Substitutions in a nanobody against an EfeO-type cupredoxin-like domain

The target is an EfeO-type cupredoxin-like domain-containing protein from an unclassified member of the candidate division Zixibacteria, and the sequence shown may be a single domain of it. The site consists of strands and adjoining loops, where exposed backbone lies among hydrophobic and charged side chains.

Target sequence: MGANHPKEEEGIIMEPTTPKKTVAVVTDGESFTVAPGQVTMYAGDTVEFHNLTGQEMTIIFPEINIFGKNMVATAPDETVSLTIPEGFTKYGSYPYAVYFQSRRVFAHASMPIIIIYPRRD

Starting nanobody (VHH) sequence: DVQLQASGGGSVQAGGSLRLSCVASQNLNIFASMGWYRQVPGSQRERVALITPETTEYAGSVEGRFTISRDNAKNSIYLQMNNLKPEDSAVYYCRASAWRLYWGQGTQVTVSS

In silico complex, binder last:
């Protein structure tokens, strides 16, 4: 049972706590799902991928420049943090894939997407 | 086709130091990350330290005592382990992440009181 009262912030307002985005990769035993399927990010933001599938997975980024990596393999229960460069300016939608080598399948569902917007500030 | 060779384990008294080395058969540039993991009999492997070109991460139990580093010219990563404790005793494995995970053979670290 999660606490419903978050720790009190000091009320310090700097733009400044960049919220961490989280993607869980899960399975029901038959198929694999990336949740959420879309993540909105700004330059400098970090996303965490949580491998909750019980098996090795590989995240595949066709556009290398959003995180500086094309492929990242992870173990069961592992979390990987990936950060968009601060100077990134090619805003738009960046599909990616999640592959499971032991099963030779991709995560099934809508194509997962990272959407990068300019910062409003 | 990636091979990792770990070495540098041994026996040491509590409070002592060891340095582990892991040599890859490929340039480190092909890896998204490398790291050190350890395992005691009957337990799952646990991550000890992780290194990317941009970052390092440590398990809380070793932070401040262990330092991971990499030397691209020698295709190697290292784990400097200072102020060793008996609970650090384990088989240590290096790992590389690319299109899949690659593991080295283990090297035994034994810390006596």
């Amino acid at each position: 049972m999660g606490a419903n009262h978050p720790k009190e912030e000091e009320g310090i307002i700097m733009e400044p706590t960049t919220p961490k985005k989280t993607v869980a990769v899960v399975t029901d035993g038959e198929s694999f799902t990336v949740a959420p399927g879309q993540v909105t990010m700004y330059a400098g933001d970090t996303v965490e991928f949580h491998n909750l599938t019980g098996q090795e997975m590989t995240i595949i980024f066709p556009e290398i420049n959003i995180f500086g990596k094309n492929m990242v393999a992870t173990a069961p229960d592992e979390t990987v943090s990936l950060t968009i460069p601060e100077g990134f300016t090619k805003y738009g939608s960046y599909p990616y894939a999640v592959y499971f080598q032991s099963r030779r399948v991709f995560a099934h569902a809508s194509m997962p997407i990272i959407i990068i917007y300019p910062r409003r500030d | 086709d990636v091979q990792l060779q770990a070495s540098g384990g041994g026996s040491v008294q509590a409070g002592g130091s060891l340095r582990l080395s892991c040599v890859a058969s490929q340039n480190l540039n092909i890896f998204a990350s490398m790291g050190w993991y350890r395992q005691v009999p009957g337990s799952q492997r646990e991550r000890v330290a992780l290194i990317t070109p941009e970052t390092t991460e440590y398990a809380g139990s070793v932070e401040g005592r262990f330092t991971i580093s990499r030397d691209n010219a020698k295709n190697s990563i290292y784990l400097q382990m200072n102020n060793l404790k008996p609970e650090d005793s384990a088989v240590y494995y290096c790992r590389a992440s690319a299109w899949r995970l690659y593991w080295g053979q283990g090297t035994q670290v034994t810390v006596s009181s």

All structures and changes in binding described here are computational predictions, not experimental observations. Residues are numbered sequentially along each chain, not by an antibody scheme.

The starting binder relies mostly on its third complementarity-determining region (CDR3), where S97, A98, W99 and L101 form hydrogen bonds and cover target M71 and A73 to A75. In CDR1, A32 rests against target K69 and V72. Salt bridges join binder E54 to target K69 and binder R95 to target E78. Each round makes substitutions in the incumbent, the best design so far, and is judged against it.

Round 1. Three substitutions are made: T to Y at position 52 and E to Q at position 54 in CDR2, and R to Q at position 100 in CDR3. T52 grazes target K69, E54 pairs with that lysine, and R100 makes only marginal contact with target E56, A73 and Q101. The variant is a much poorer predicted binder and is discarded. It has no reliable placement on the target. Neutralizing the partner of K69 may contribute, although the three effects cannot be separated.

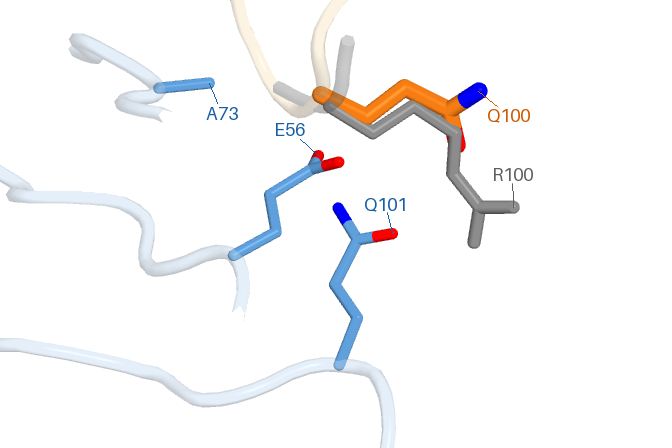
R to Q at position 100, with the old side chain in gray, the new one in orange, and target E56, A73 and Q101 in blue. Here and below, any dashes link polar atoms that lie close in one sampled model; the text follows the consensus of the predictions, so the two can differ.

Round 2. R to Y at position 100 puts an aromatic ring in place of the arginine that skirts target E56, A73 and Q101. The result is a large predicted loss, and the starting design stays. No bound arrangement is modelled with confidence, suggesting that the arginine matters more than its light contacts imply.

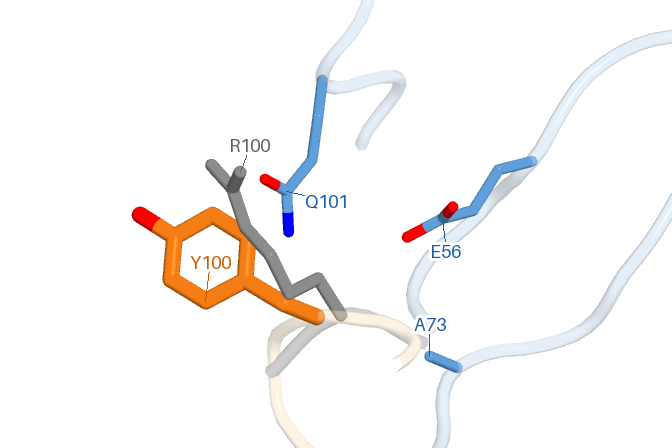
R to Y at position 100, overlaid on the earlier pose beside target E56, A73 and Q101.

Round 3. A to T at position 32 is combined with S to I at position 97 and L to R at position 101. A32 touches target K69 and V72, and S97 hydrogen-bonds to the backbone of target A73. L101 lies against target E56 and A73 to A75, with a backbone hydrogen bond to E56. The set is computed to be strongly unfavorable and is dropped. The pose becomes uncertain, plausibly because isoleucine lacks the serine hydroxyl and arginine brings charge into a packing contact.

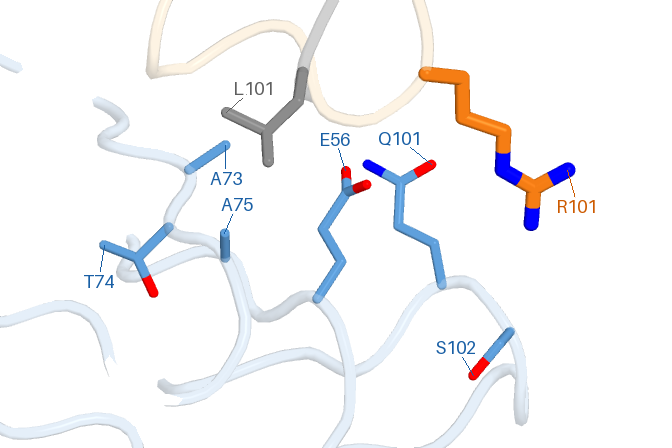
L to R at position 101, overlaid on the earlier pose near target E56, A73, T74 and A75.

Round 4. R to L at position 100 places an aliphatic side chain where the arginine brushes target E56, A73 and Q101. A large predicted loss leaves the incumbent unchanged. No dependable complex emerges. Glutamine, tyrosine and leucine all remove a positive charge near target E56, so the starting design may rely on that attraction.

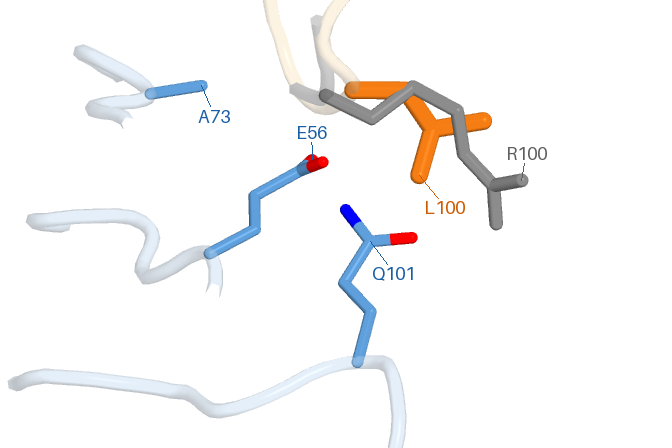
R to L at position 100, superimposed on the earlier pose with target E56, A73 and Q101.

Round 5. The substitutions are P to D at position 53, A to G at position 98 and R to Y at position 100. P53, in CDR2, scarcely reaches target K69, A98 shares a backbone hydrogen bond with target A73, and R100 has the light contacts already described. This variant is a better predicted binder and becomes the incumbent. D53 forms a salt bridge with K69, which also gains hydrogen bonds to the backbone of binder N29 and F31. G98 keeps the bond to A73, while Y100 lies against target Q101 and hydrogen-bonds to it. Since the same tyrosine is unfavorable alone, its effect evidently depends on its companions, perhaps through firmer anchoring at K69.

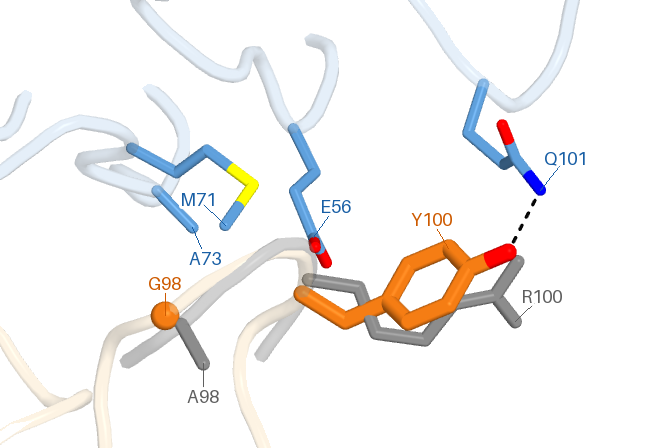
A to G at position 98 and R to Y at position 100, with target E56, M71, A73 and Q101.

Round 6. L to I at position 28 alters a CDR1 residue that has no persistent contact with the target. The substitution is computed to be favorable and is carried forward. I28 has no lasting contact either, so the interface does not explain the gain; an effect on loop shape is possible.

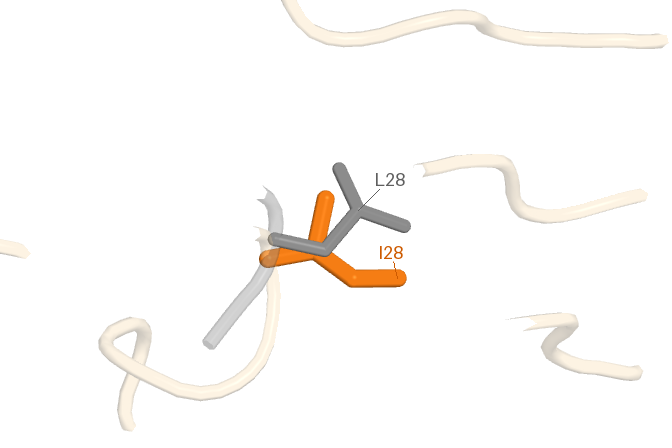
L to I at position 28, with no target residue near enough to be drawn.

Round 7. A to M at position 32 and L to Y at position 101 enlarge two packing residues. A32 now rests on target V72, and L101 on target E56, A73 and A75. The pair gives a large predicted loss and is set aside. The binder cannot be placed confidently, and either larger side chain could be a poor match for the surface beneath it.

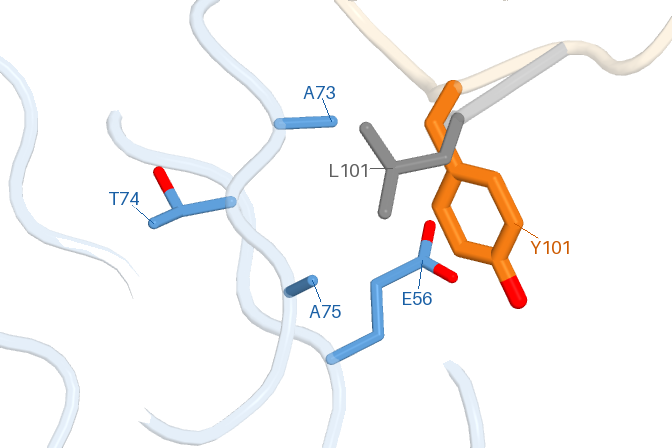
L to Y at position 101, overlaid on the earlier pose with target E56, A73, T74 and A75.

Round 8. A to L at position 32 accompanies S to T at position 97, changing the residues that touch target V72 and bond to the backbone of target A73, respectively. The variant is a far poorer predicted binder and is not kept. Its pose is unresolved. Threonine retains a hydroxyl, but its added methyl group may crowd the target strand; the leucine could also be responsible.

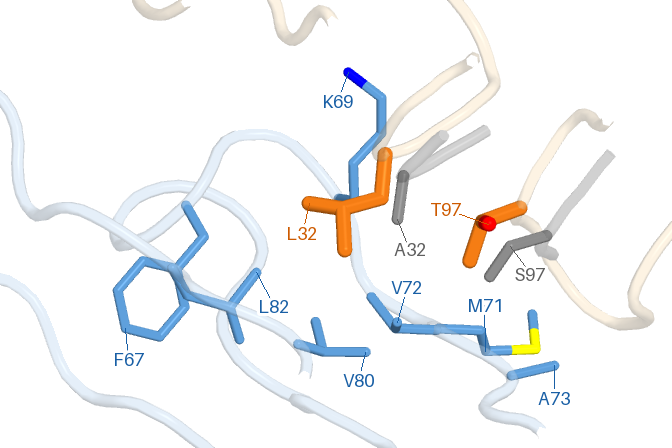
A to L at position 32 and S to T at position 97, with target residues including K69, V72, A73 and V80.

Round 9. This round combines N to G at position 29, D to T at position 53 and L to M at position 101. The N29 backbone and D53 carboxylate both hold target K69, while L101 covers target E56, A73 and A75. The predicted loss is large, and the incumbent stands. No trustworthy pose results. Removing the charge that pairs with K69 is a likely contributor, though it is not isolated.

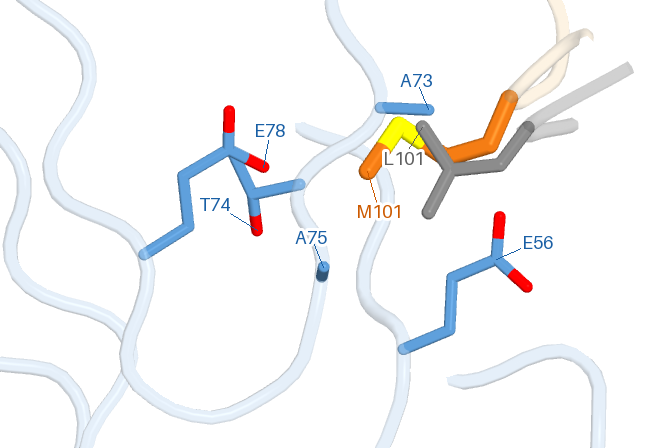
L to M at position 101, with target E56, A73, T74, A75 and E78.

Round 10. S to G at position 97 removes the side chain that hydrogen-bonds to the backbone of target A73. This is computed to be highly unfavorable, and serine is retained. The variant lacks a well-defined binding mode. The lost hydroxyl bond is the simplest explanation, although glycine may also loosen CDR3.

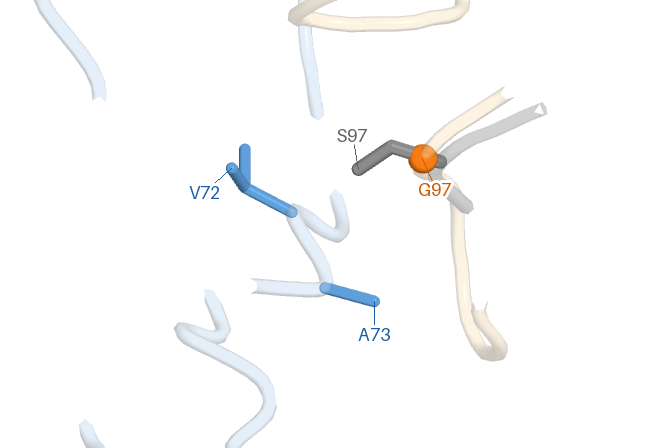
S to G at position 97, with target V72 and A73.

Round 11. N to D at position 29 is paired with L to V at position 101. N29 bonds through its backbone to target K69, and L101 sits against target E56, A73 and A75. A much poorer predicted binder results and is rejected. With the pose uncertain, the cause is open: valine may be too short to fill the leucine's place, or the new charge may disturb CDR1.

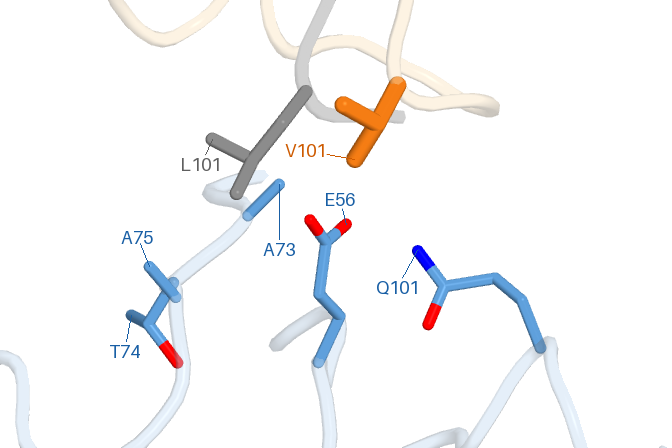
L to V at position 101, with target E56, A73, T74, A75 and Q101.

Round 12. A to I at position 32, Y to W at position 100 and L to I at position 101 are made together. On the target, A32 touches V72, Y100 touches Q101, and L101 touches E56, A73 and A75. The combination brings a large predicted loss and is not adopted. No convincing complex is modelled. All three new residues are hydrophobic, which suggests that shape matters at one or more of these positions.

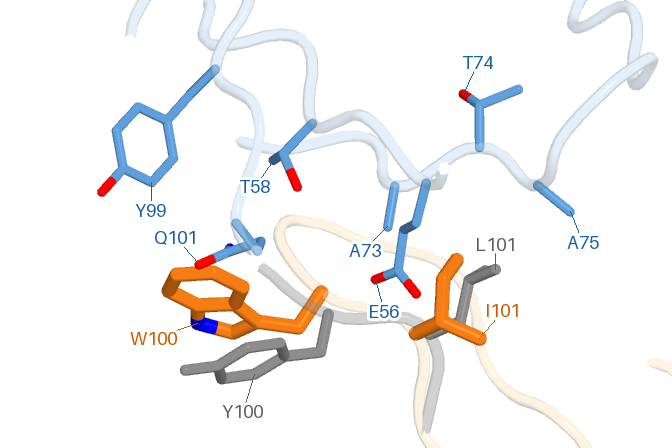
Y to W at position 100 and L to I at position 101, overlaid on the earlier pose near target E56, A73, A75 and Q101.

Round 13. D to E at position 53 lengthens the side chain that forms a salt bridge with target K69 by one methylene group. The change is computed to be strongly unfavorable, so aspartate stays. E53 still pairs with K69, but the lysine loses its hydrogen bond to the backbone of binder F31 and now touches binder A32. The shorter acid probably holds K69 where CDR1 can also engage it, so preserving charge alone is insufficient.

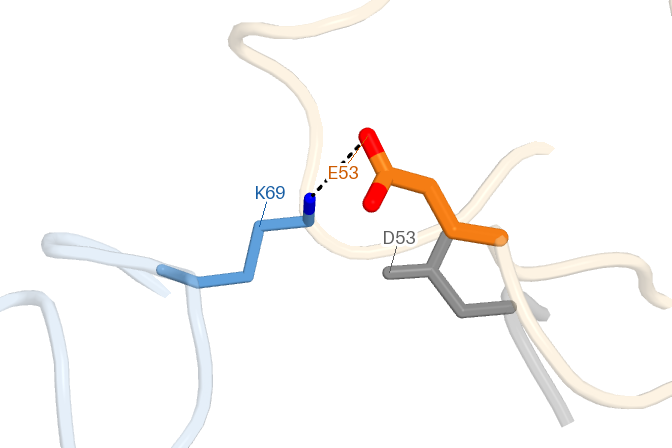
D to E at position 53, with target K69.

Round 14. G to W at position 98 adds a large aromatic side chain to a CDR3 residue whose contact is a backbone hydrogen bond with target A73. The outcome is a predicted gain, and the variant becomes the incumbent. W98 preserves that bond and also lies against target M71. Methionine packs well with aromatic rings, and covering it probably accounts for the improvement.

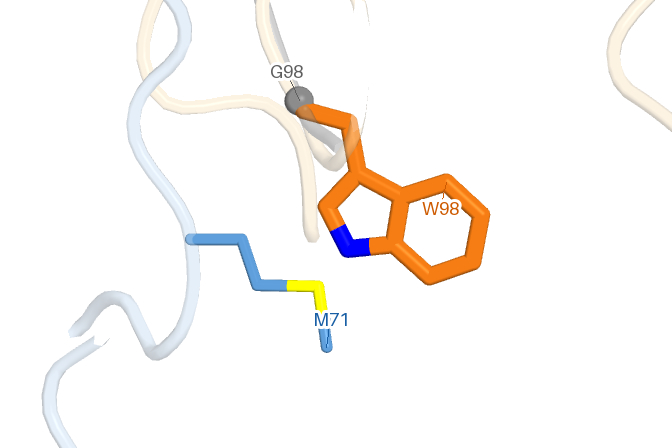
G to W at position 98, with target M71.

Round 15. Two CDR1 residues change, I to V at position 30 and A to Y at position 32. I30 only grazes target K69, and A32 rests on target V72. The variant is a better predicted binder, and both substitutions are kept. V30 remains peripheral, whereas Y32 spreads across target V72, V80 and L82 and hydrogen-bonds to the backbone of target S81. These contacts make tyrosine the likelier contributor, though it is not tested alone. Every earlier substitution at position 32 comes with a change at 97 or 101, so those losses do not establish a need for alanine.

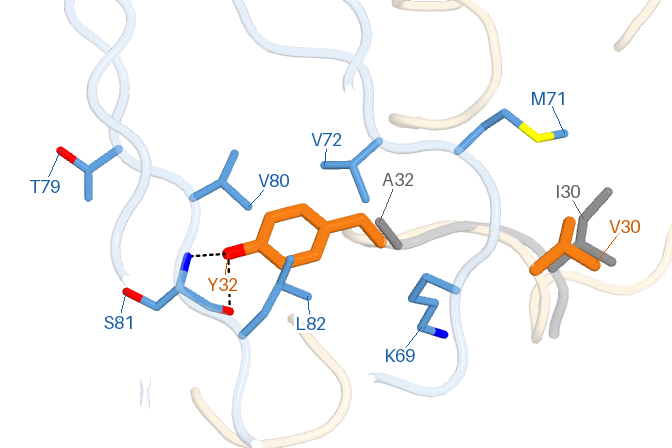
I to V at position 30 and A to Y at position 32, with target residues including K69, V72, V80, S81 and L82.

Round 16. E to Y at position 54 replaces a CDR2 glutamate that by now hydrogen-bonds to target T83. Predicted binding is essentially unchanged, and the incumbent is retained. Y54 lies against target L82 and T83 and bonds to the T83 backbone, apparently exchanging one interaction for others of similar worth.

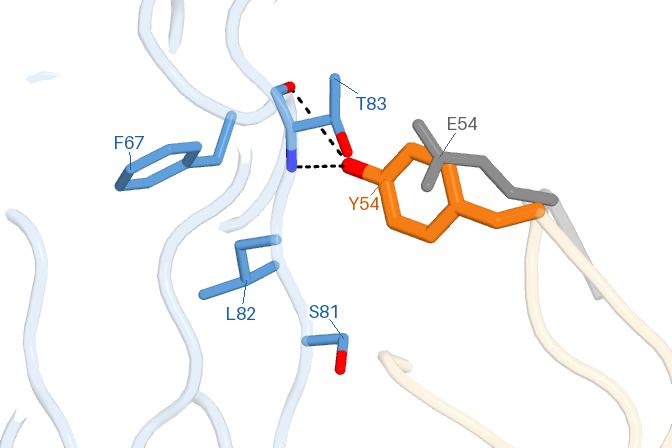
E to Y at position 54, with target F67, S81, L82 and T83.

Round 17. The substitutions are Y to F at position 32, S to D at position 97 and L to G at position 101. Y32 covers target V72, V80 and L82 and bonds to S81, S97 bonds to target A73, and L101 covers target E56 and A73 to A75. The set produces a large predicted loss and is discarded. No reliable pose remains. Each change has a plausible cost: phenylalanine lacks the hydroxyl, aspartate puts charge against the target backbone, and glycine gives up the leucine's packing.

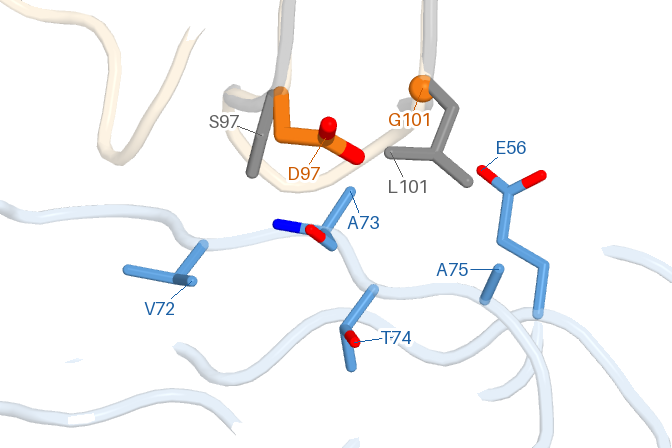
S to D at position 97 and L to G at position 101, overlaid on the earlier pose with target E56 and V72 to A75.

Round 18. V to K at position 30 introduces a charge at a CDR1 residue in slight contact with target K69 and M71. The substitution is computed to be about neutral and is not carried forward. K30 is just as peripheral, which may explain the tolerance. Binder W99 gains packing against target T58 and Y99 without evident benefit.

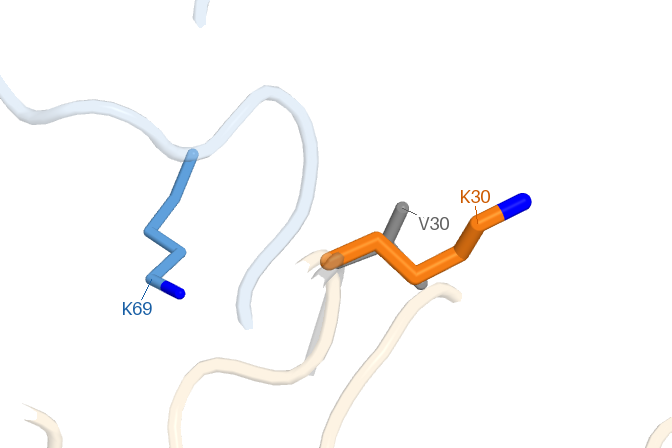
V to K at position 30, with target K69.

The best design overall is that of round 15, a far better predicted binder than the start, with a confidently modelled interface. It carries I28, V30, Y32, D53, W98 and Y100 as its new residues.

Final nanobody sequence: DVQLQASGGGSVQAGGSLRLSCVASQNINVFYSMGWYRQVPGSQRERVALITDETTEYAGSVEGRFTISRDNAKNSIYLQMNNLKPEDSAVYYCRASWWYLYWGQGTQVTVSS

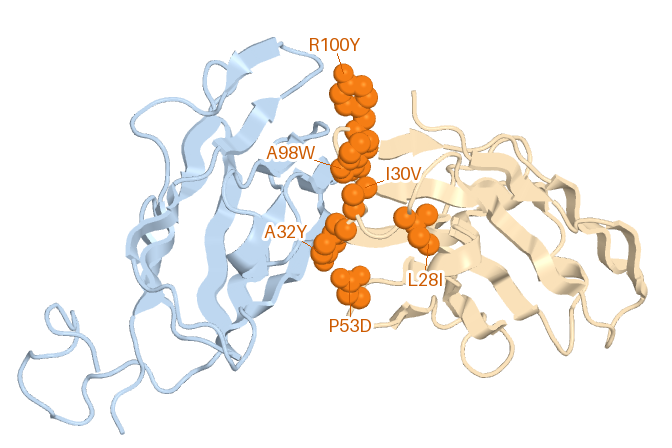
The whole final complex, with the target in pale blue, the binder in pale orange and the side chains that differ from the start as orange spheres.

The predictions favor a binder whose CDR3 hydrogen-bonds to the target strand at A73 and covers the surface around it. Serine is preferred at binder position 97 for its small size and hydroxyl, and tryptophan at 98 joins W99 over target M71. Leucine appears to suit position 101, against target E56 and A73 to A75. Every variant altering 97 or 101 is a much poorer predicted binder, so both are best left alone, although only 97 is changed in isolation.

Around this core, the predictions favor aspartate at binder position 53, which holds target K69 together with the backbone of binder N29 and F31, and they disfavor the longer glutamate. Tyrosine at 32 suits the hydrophobic patch of target V72, V80 and L82, while binder R47 and R95 supply positive charge opposite target E78. Isoleucine is preferred to leucine at 28 for reasons the contacts do not reveal, and positions 30 and 54 allow some variation. Replacing the starting arginine at 100 on its own is best avoided: tyrosine there, against target Q101, is accepted when introduced with the changes at 53 and 98.